The target was meiotic recombination protein DMC1 from Pucciniales.

Target sequence: MSADSETRFFTDVDALQDLGISAQDIKKLKEGGFATVKAVLTASRRQLANIKGISETKVEKIKDSASKLSGPSFKTG

Starting nanobody, numbered sequentially along its chain: QVQLVESGGGLVQAGGSLRLSCAASGSISGILAEGWYRQAPGKQRELVATIPSDGKPNYADSVKGRFTISRDNAKNTVYLQMNSLKPEDTAVYYCRHLLRYGDGYVFYWGQGTQVTVSS

Computed backbone of the complex, before any changes:
Amino acid sequence: MSADSETRFFTDVDALQDLGISAQDIKKLKEGGFATVKAVLTASRRQLANIKGISETKVEKIKDSASKLSGPSFKTG
Amino acid sequence: QVQLVESGGGLVQAGGSLRLSCAASGSISGILAEGWYRQAPGKQRELVATIPSDGKPNYADSVKGRFTISRDNAKNTVYLQMNSLKPEDTAVYYCRHLLRYGDGYVFYWGQGTQVTVSS
């Protein structure tokens, strides 16, 4: 009987995979010091583009996906 | 709590089709994404398809054009239509839901359903 993921609260970037970001890019984000959705949202596009293997095009997809995961407090109207 | 129940797996000949269903029980709000992962013997679990609640479906390259993910909002059910099945599609298929929880999210996994494709 497994319930290991049902009650756990997560804020890390692993959820981006469910929004279309590759597992390889998620690993790169973590290695670059951006392990949470909040960290991704607050980082500048330039900061994310400095990550090895993350192009500016990927940065756009990553920021868009992270915004879908953010709560209402991270959206500007 | 949310519980996910997969169904529709089984044994099928190559070239055949199966439709997997993942029904969610309980009160569900804040769905961010729904999807399917699979794990073949001796391999790591991999994404097959996902559908964000407000976005377009995403597919693994190996299944594009053959698999279609869809959802029925009224039934809180997500489907994976698998056509033109190949022996390499043999795996346990897991449903996964991502839900909003506070400032973050929670994952829910189903128990898995076996798909076996014979030549």
């Amino acid at each position: 009987m497994s319930a290991d993921s049902e009650t756990r609260f997560f804020t890390d970037v692993d959820a981006l995979q469910d929004l279309g970001i590759s597992a390889q890019d998620i690993k790169k984000l973590k290695e670059g010091g951006f392990a949470t959705v909040k960290a991704v949202l607050t980082a500048s596009r330039r900061q994310l583009a400095n990550i090895k293997g993350i192009s500016e095009t990927k940065v756009e997809k990553i920021k868009d996906s992270a915004s879908k995961l953010s709560g209402p407090s991270f959206k500007t109207g | 709590q949310v519980q996910l129940v997969e169904s529709g797996g089984g044994l099928v000949q190559a070239g055949g089709s199966l439709r997997l269903s993942c029904a969610a029980s309980g009160s569900i709000s804040g769905i961010l994404a729904e999807g399917w992962y699979r794990q073949a013997p001796g391999k790591q679990r991999e994404l097959v398809a996902t559908i964000p609640s407000d976005g377009k479906p995403n597919y693994a390259d190996s299944v594009k054009g053959r698999f279609t993910i869809s959802r029925d909002n009224a039934k809180n059910t997500v489907y994976l239509q698998m056509n033109s099945l190949k022996p390499e599609d043999t795996a346990v298929y897991y449903c996964r839901h991502l839900l909003r929880y506070g400032d973050g999210y929670v994952f829910y996994w189903g128990q898995g359903t076996q798909v076996t494709v014979s030549s």

All structures here were computed, and each verdict reflects a predicted interface score rather than a measured affinity.

The first candidate, A33->G with R100->P, was far inferior to the starting parent by the score. In that parent, A33 of CDR1 lay against target D18, and R100 of CDR3 hydrogen-bonded to the target backbone at L69 and S70. Glycine lacks alanine's methyl group and proline cannot donate such bonds, so either edit could have hurt, but no reliable pose emerged to distinguish them.

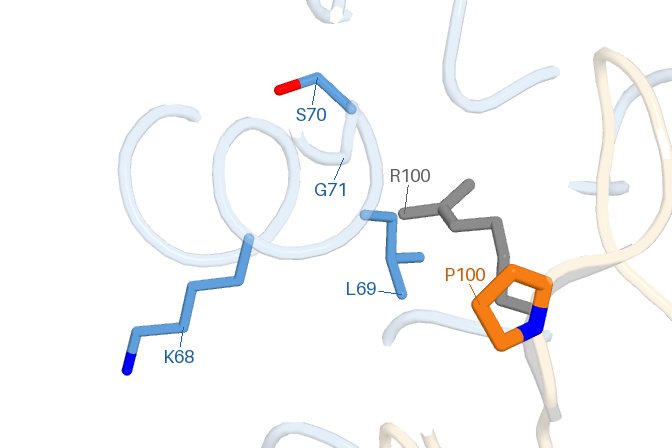
R100->P beside target K68, L69, S70 and G71, with the old side chain gray, the new one orange and target residues blue. These views use one predicted model apiece and draw its polar contacts as dashes; the text counts only contacts that most of the models share.

The calculation disfavored R96->Y, G104->L and Y105->W together. The parent's R96 formed a salt bridge with target D18, while Y105 paired backbones with target F10 and rested on T11 and A15. The candidate could not be placed with confidence, leaving lost charge and added bulk as plausible causes only.

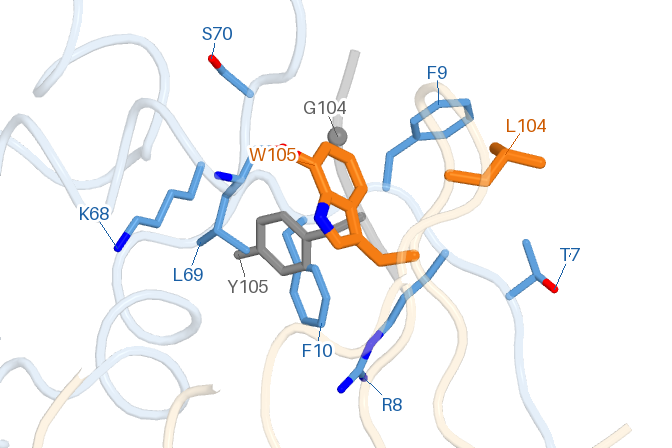
Y105->W and G104->L near target R8, F9, F10 and L69.

R96->G with Y105->N was strongly disfavored. Small side chains here replaced both the counter-charge for target D18 and the ring against target F10, T11 and A15. Again the pose was uncertain, although shrinking these positions evidently served no better than enlarging them.

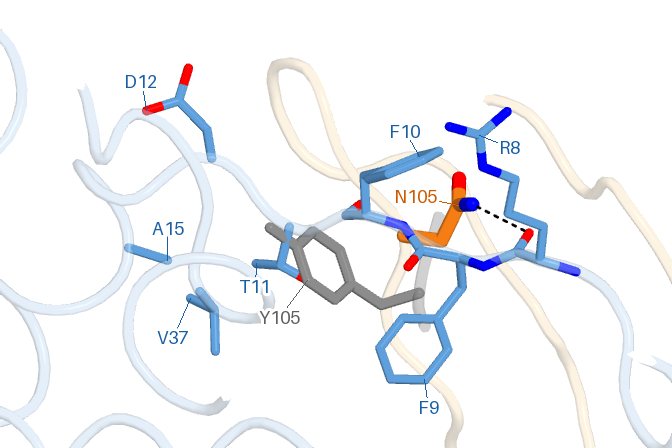
Y105->N among target F10, T11, D12 and A15.

D54->S, G104->D and V106->I gave a candidate inferior by the score. In the parent, D54 grazed target K68, G104 skirted target F9 to T11, and V106 leaned on target R8. Position 104 may have had little room for a side chain, but without a trustworthy pose that remained a guess.

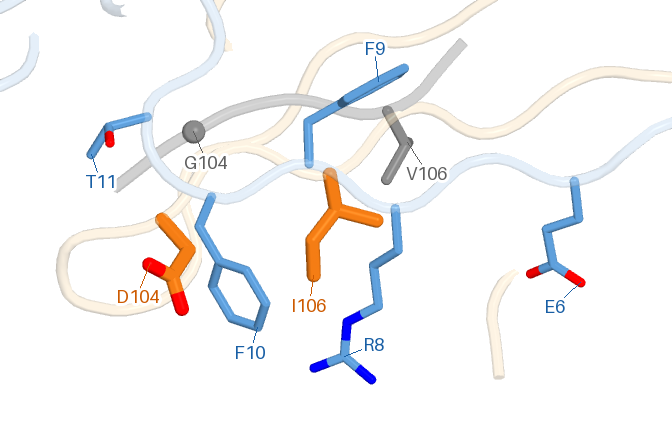
V106->I and G104->D alongside target R8, F9, F10 and T11.

N58->F with V106->T was favored by the calculation and became the parent. F58 in CDR2 sat against target G20 as the asparagine had, offering a broader face to a residue with no side chain. T106 exchanged valine's packing on target R8 for a hydrogen bond to its backbone, plausibly helped by adding a hydroxyl to a similar branched shape. Either edit could have supplied the gain, which came despite binder F107 leaving target A15.

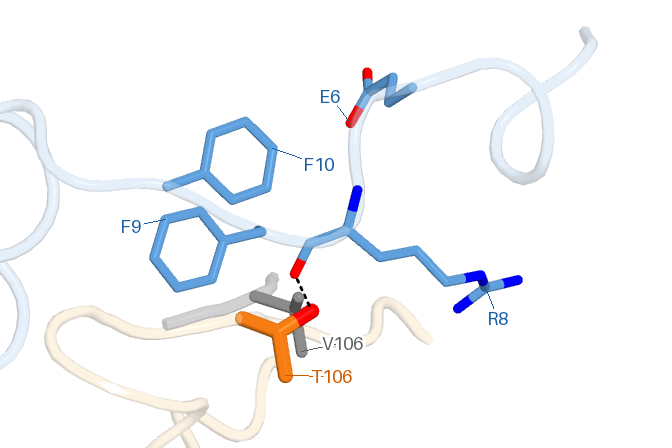
V106->T next to target E6, R8, F9 and F10.

By the score, T50->V with D103->H was far inferior. V50 in CDR2 still touched target D18 but, lacking a hydroxyl, lost the hydrogen bond to its backbone. H103 merely brushed target F74. The binder moved, and the backbone pairing of Y105 with target F10 disappeared, suggesting that the cost extended beyond the edited sites.

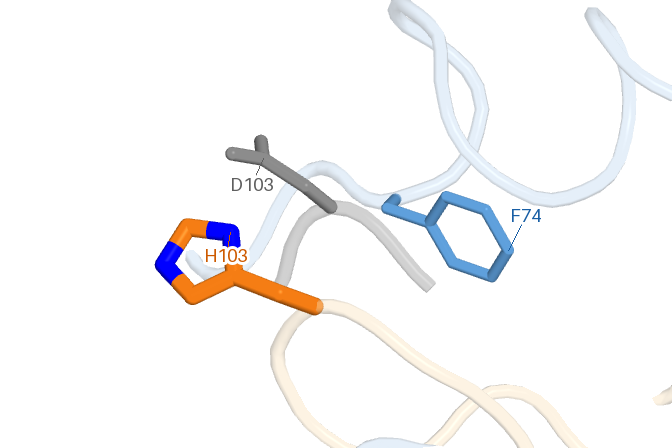
D103->H near target F74.

The candidate carrying R100->Y and D103->G was disfavored. R100 had lain against target P72 in this parent, whereas the tyrosine met G71, and position 103 stayed peripheral. Binder Y101 lost target F9, and new packing of F107 on target A15 and D18 apparently did not compensate.

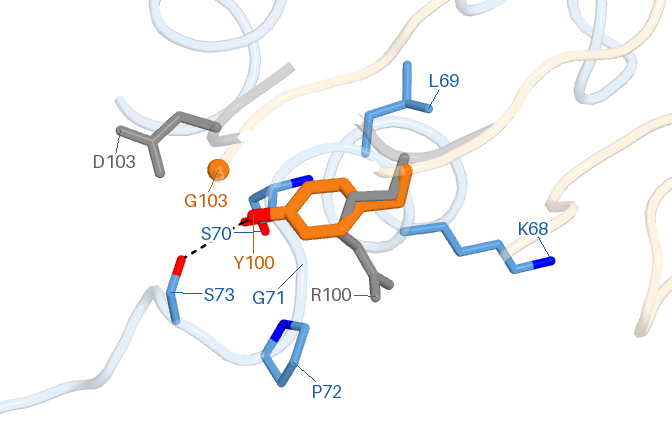
R100->Y and D103->G along the target stretch from K68 to S73.

R96->K, Y105->F and F107->D together proved superior by the score and were carried forward. K96 kept the salt bridge with target D18 and also packed against it. F105 gave up tyrosine's hydrogen bonds to target D12 but retained the F10 backbone pairing and reached V37, in largely nonpolar surroundings suited to a plain ring. D107 stayed against target F10 and added a salt bridge with R8, while binder L98 also gained contact with F10. The credit could not be divided among the edits.

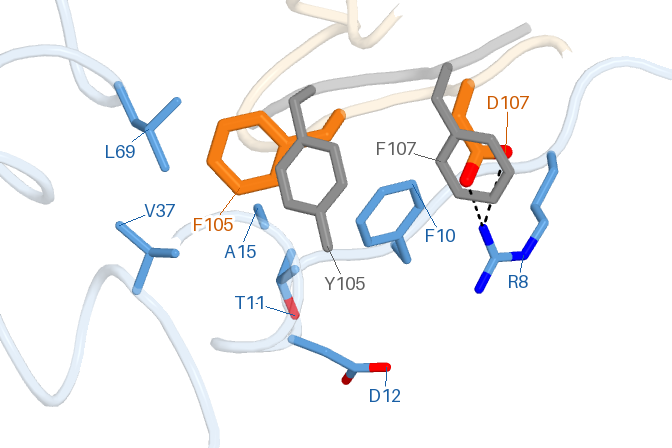
Y105->F and F107->D amid target R8, F10, D12, V37 and L69.

F105->L with Y108->N was inferior to this new parent by the score. The binder shifted so that L105 paired backbones with target R8 instead of F10, and D107 came near the like charge of target D18. Since Y108 had only grazed target T7, the loss of the ring at 105 seemed the likelier cause.

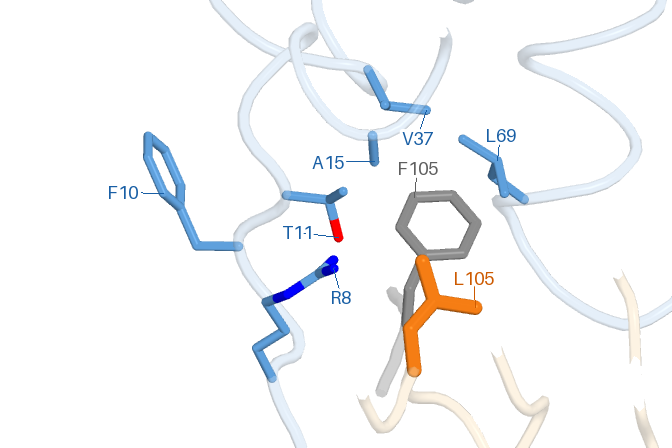
F105->L with target R8, F10, T11 and L69.

The calculation disfavored L32->I combined with R100->K. I32 in CDR1 kept its contact with target L69 and added L19. K100 rested on target L69 and S70 but lacked arginine's hydrogen bond to the L69 backbone. The shorter lysine may have been a poorer donor there, although isoleucine's branching could also have contributed.

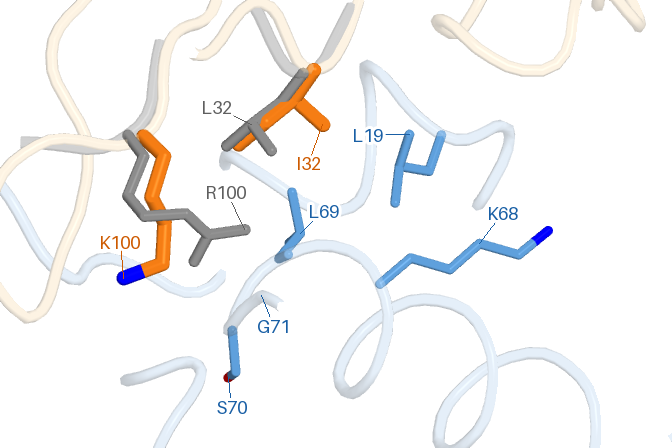
R100->K and L32->I beside target L19, K68, L69 and S70.

D103->G with D107->Y came out inferior by the score. The tyrosine hydrogen-bonded to target R8 and lay against it, but a neutral group could not preserve the salt bridge. Binder L32 and L98 also lost packing on the target. With position 103 making only glancing contacts, the missing charge at 107 was a reasonable suspect.

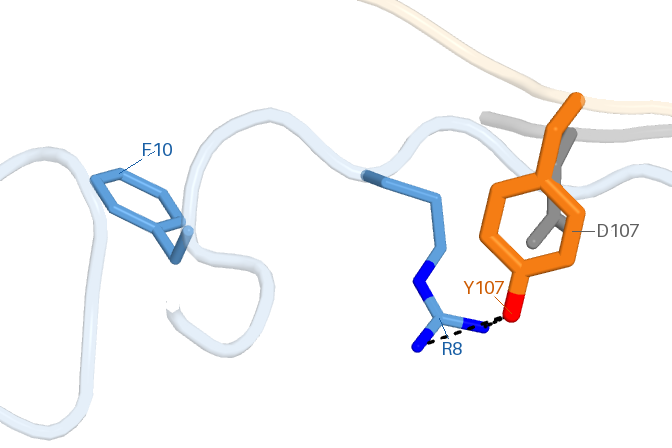
D107->Y facing target R8 and F10.

The combination of P52->H, D54->A and R100->K was heavily disfavored. H52 and A54 in CDR2 both touched target K68, but the salt bridge from D54 to that lysine was gone. K100 bonded to the target backbone at S70 instead of L69. The binder also moved and lost the bridge from D107 to target R8, so weakened charge pairing probably mattered.

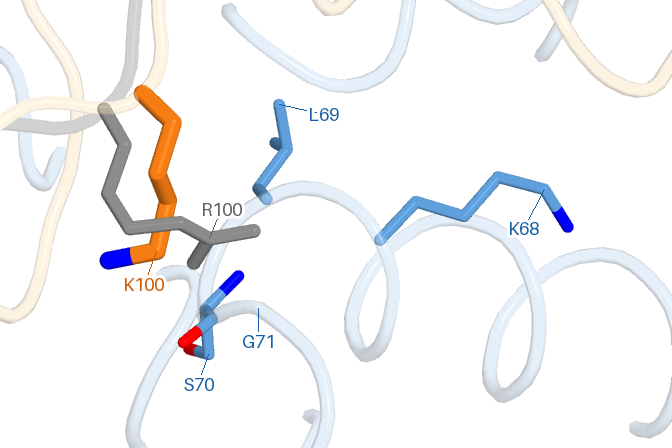
R100->K near target K68, L69, S70 and G71.

With E34->Q and P57->T, the candidate was superior by the score and became the parent. Neither position, in CDR1 and CDR2 respectively, touched the target consistently before or after. Binder R100 gained a hydrogen bond to the backbone of target G71, but the contacts did not explain how. An indirect effect on loop shape or charge was possible.

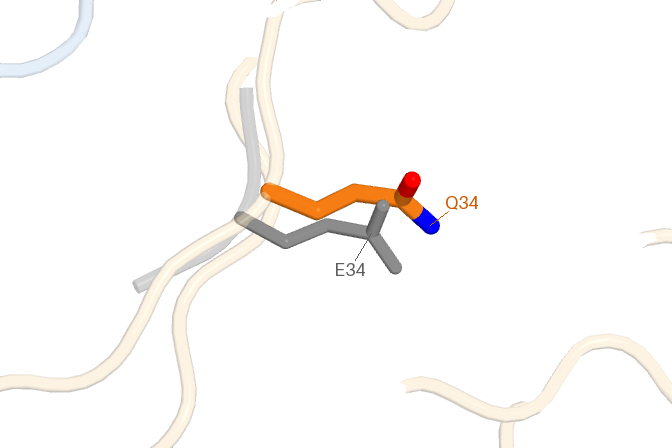
E34->Q, with no target residue close enough to be drawn.

L32->Y with P52->R was far inferior by the score. In the parent, these compact nonpolar residues met target L69 and L19 respectively. Larger, more polar replacements may have crowded those leucines, although the prediction gave no dependable pose in which to check.

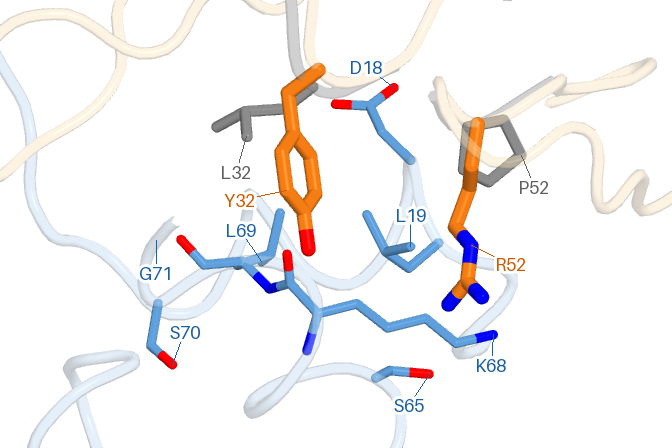
L32->Y and P52->R laid onto the parent's pose, near target D18, L19, K68 and L69.

The calculation strongly disfavored D54->N with R100->P. Neither new residue held a stable contact, so the salt bridge to target K68 and the hydrogen bonds to the target backbone at L69 and G71 vanished together. The pose changed, and D107 lost its bridge to target R8. Proline may also have distorted CDR3.

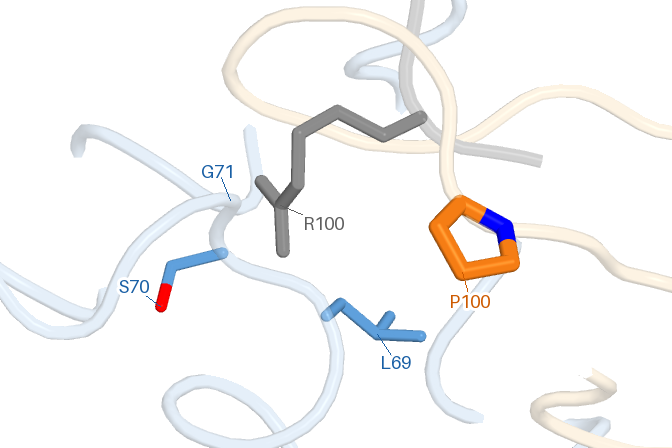
R100->P alongside target L69, S70 and G71.

G104->S and F105->V yielded a much inferior candidate by the score. F105 had touched target F10, T11, A15, V37 and L69, whereas valine, in a displaced pose, kept only L69 and lost the backbone pairing. Binder L98 and Y101 lost packing too. Valine was probably too small for the site, though serine could have restricted a turn that glycine allowed.

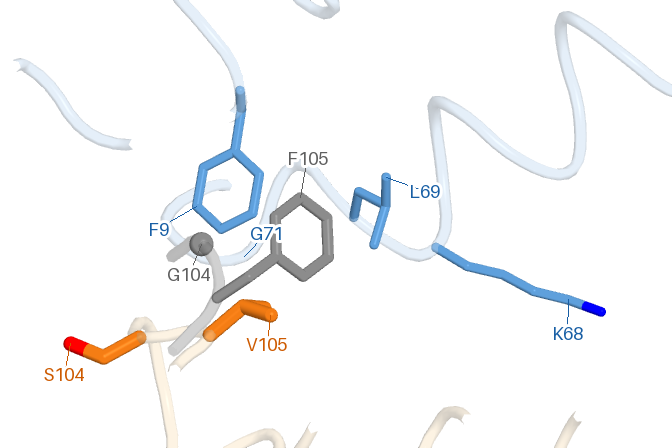
F105->V and G104->S near target F9, K68, L69 and G71, with the parent laid onto the new pose.

F105->Y with D107->F, restoring the starting residues there, was disfavored. Y105 kept the backbone pairing with target F10 and made hydrogen bonds to target D12 and A15, but no longer reached V37. F107 touched target F10 without bridging to R8. The added hydrogen bonds apparently did not repay the lost packing and charge pair.

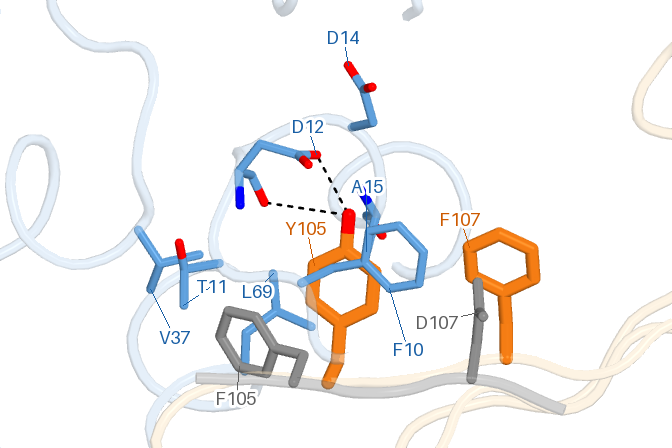
F105->Y and D107->F among target F10, D12, A15 and V37.

L32->N with F105->Y was strongly disfavored by the calculation. This time Y105 reproduced the phenylalanine's contacts, and N32 stayed on target L69 while adding hydrogen bonds to the K68 and L69 backbone. The contacts thus offered no clear explanation, although burying polar groups against a nonpolar surface may have been costly.

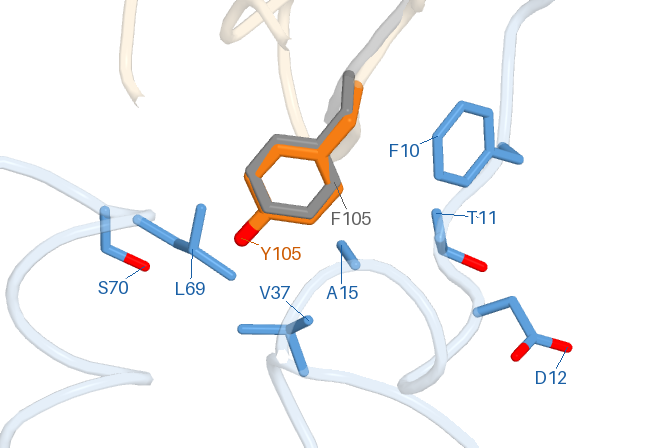
F105->Y surrounded by target F10, T11, A15, V37 and L69.

The best design overall carried E34->Q, P57->T, N58->F, R96->K, Y105->F, V106->T and F107->D. It was far superior to the start by the score, and its interface was predicted with confidence.

Final sequence: QVQLVESGGGLVQAGGSLRLSCAASGSISGILAQGWYRQAPGKQRELVATIPSDGKTFYADSVKGRFTISRDNAKNTVYLQMNSLKPEDTAVYYCKHLLRYGDGFTDYWGQGTQVTVSS

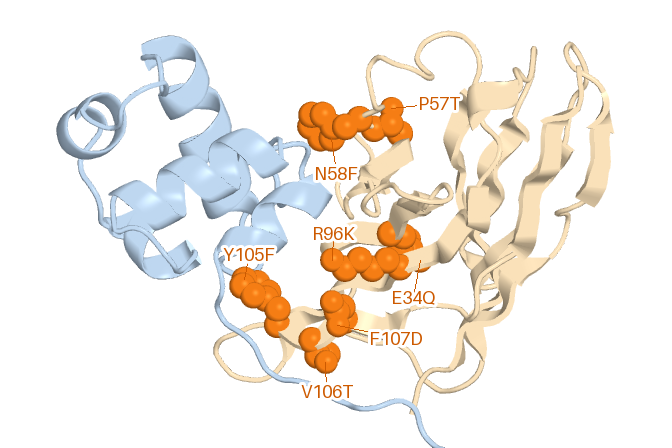
The final complex, with the target pale blue, the binder pale orange and side chains that differ from the start as orange spheres.

Against this target, the predictions favored a nonpolar center bordered by matched charges. Binder position 105 did best as phenylalanine, pairing backbones with target F10 and reaching A15, V37 and L69, with binder L98 alongside. Compact L32 and P52 covered target L69 and L19, and aromatic F58 lay over target L19 and G20. The preferred charges were a cation at binder 96 for target D18, and carboxylates at binder 54 and 107 for target K68 and R8. Binder T50, R100 and T106 supplied hydrogen bonds to the target backbone, and framework Y37 bonded to target D18.

The predictions disfavored candidates that shrank residue 105, neutralized those charges, replaced T50, R100 or G104, or put bulky or polar groups at 32 and 52. Because the edits always came in combinations, these preferences were firmer as a pattern than for any single residue.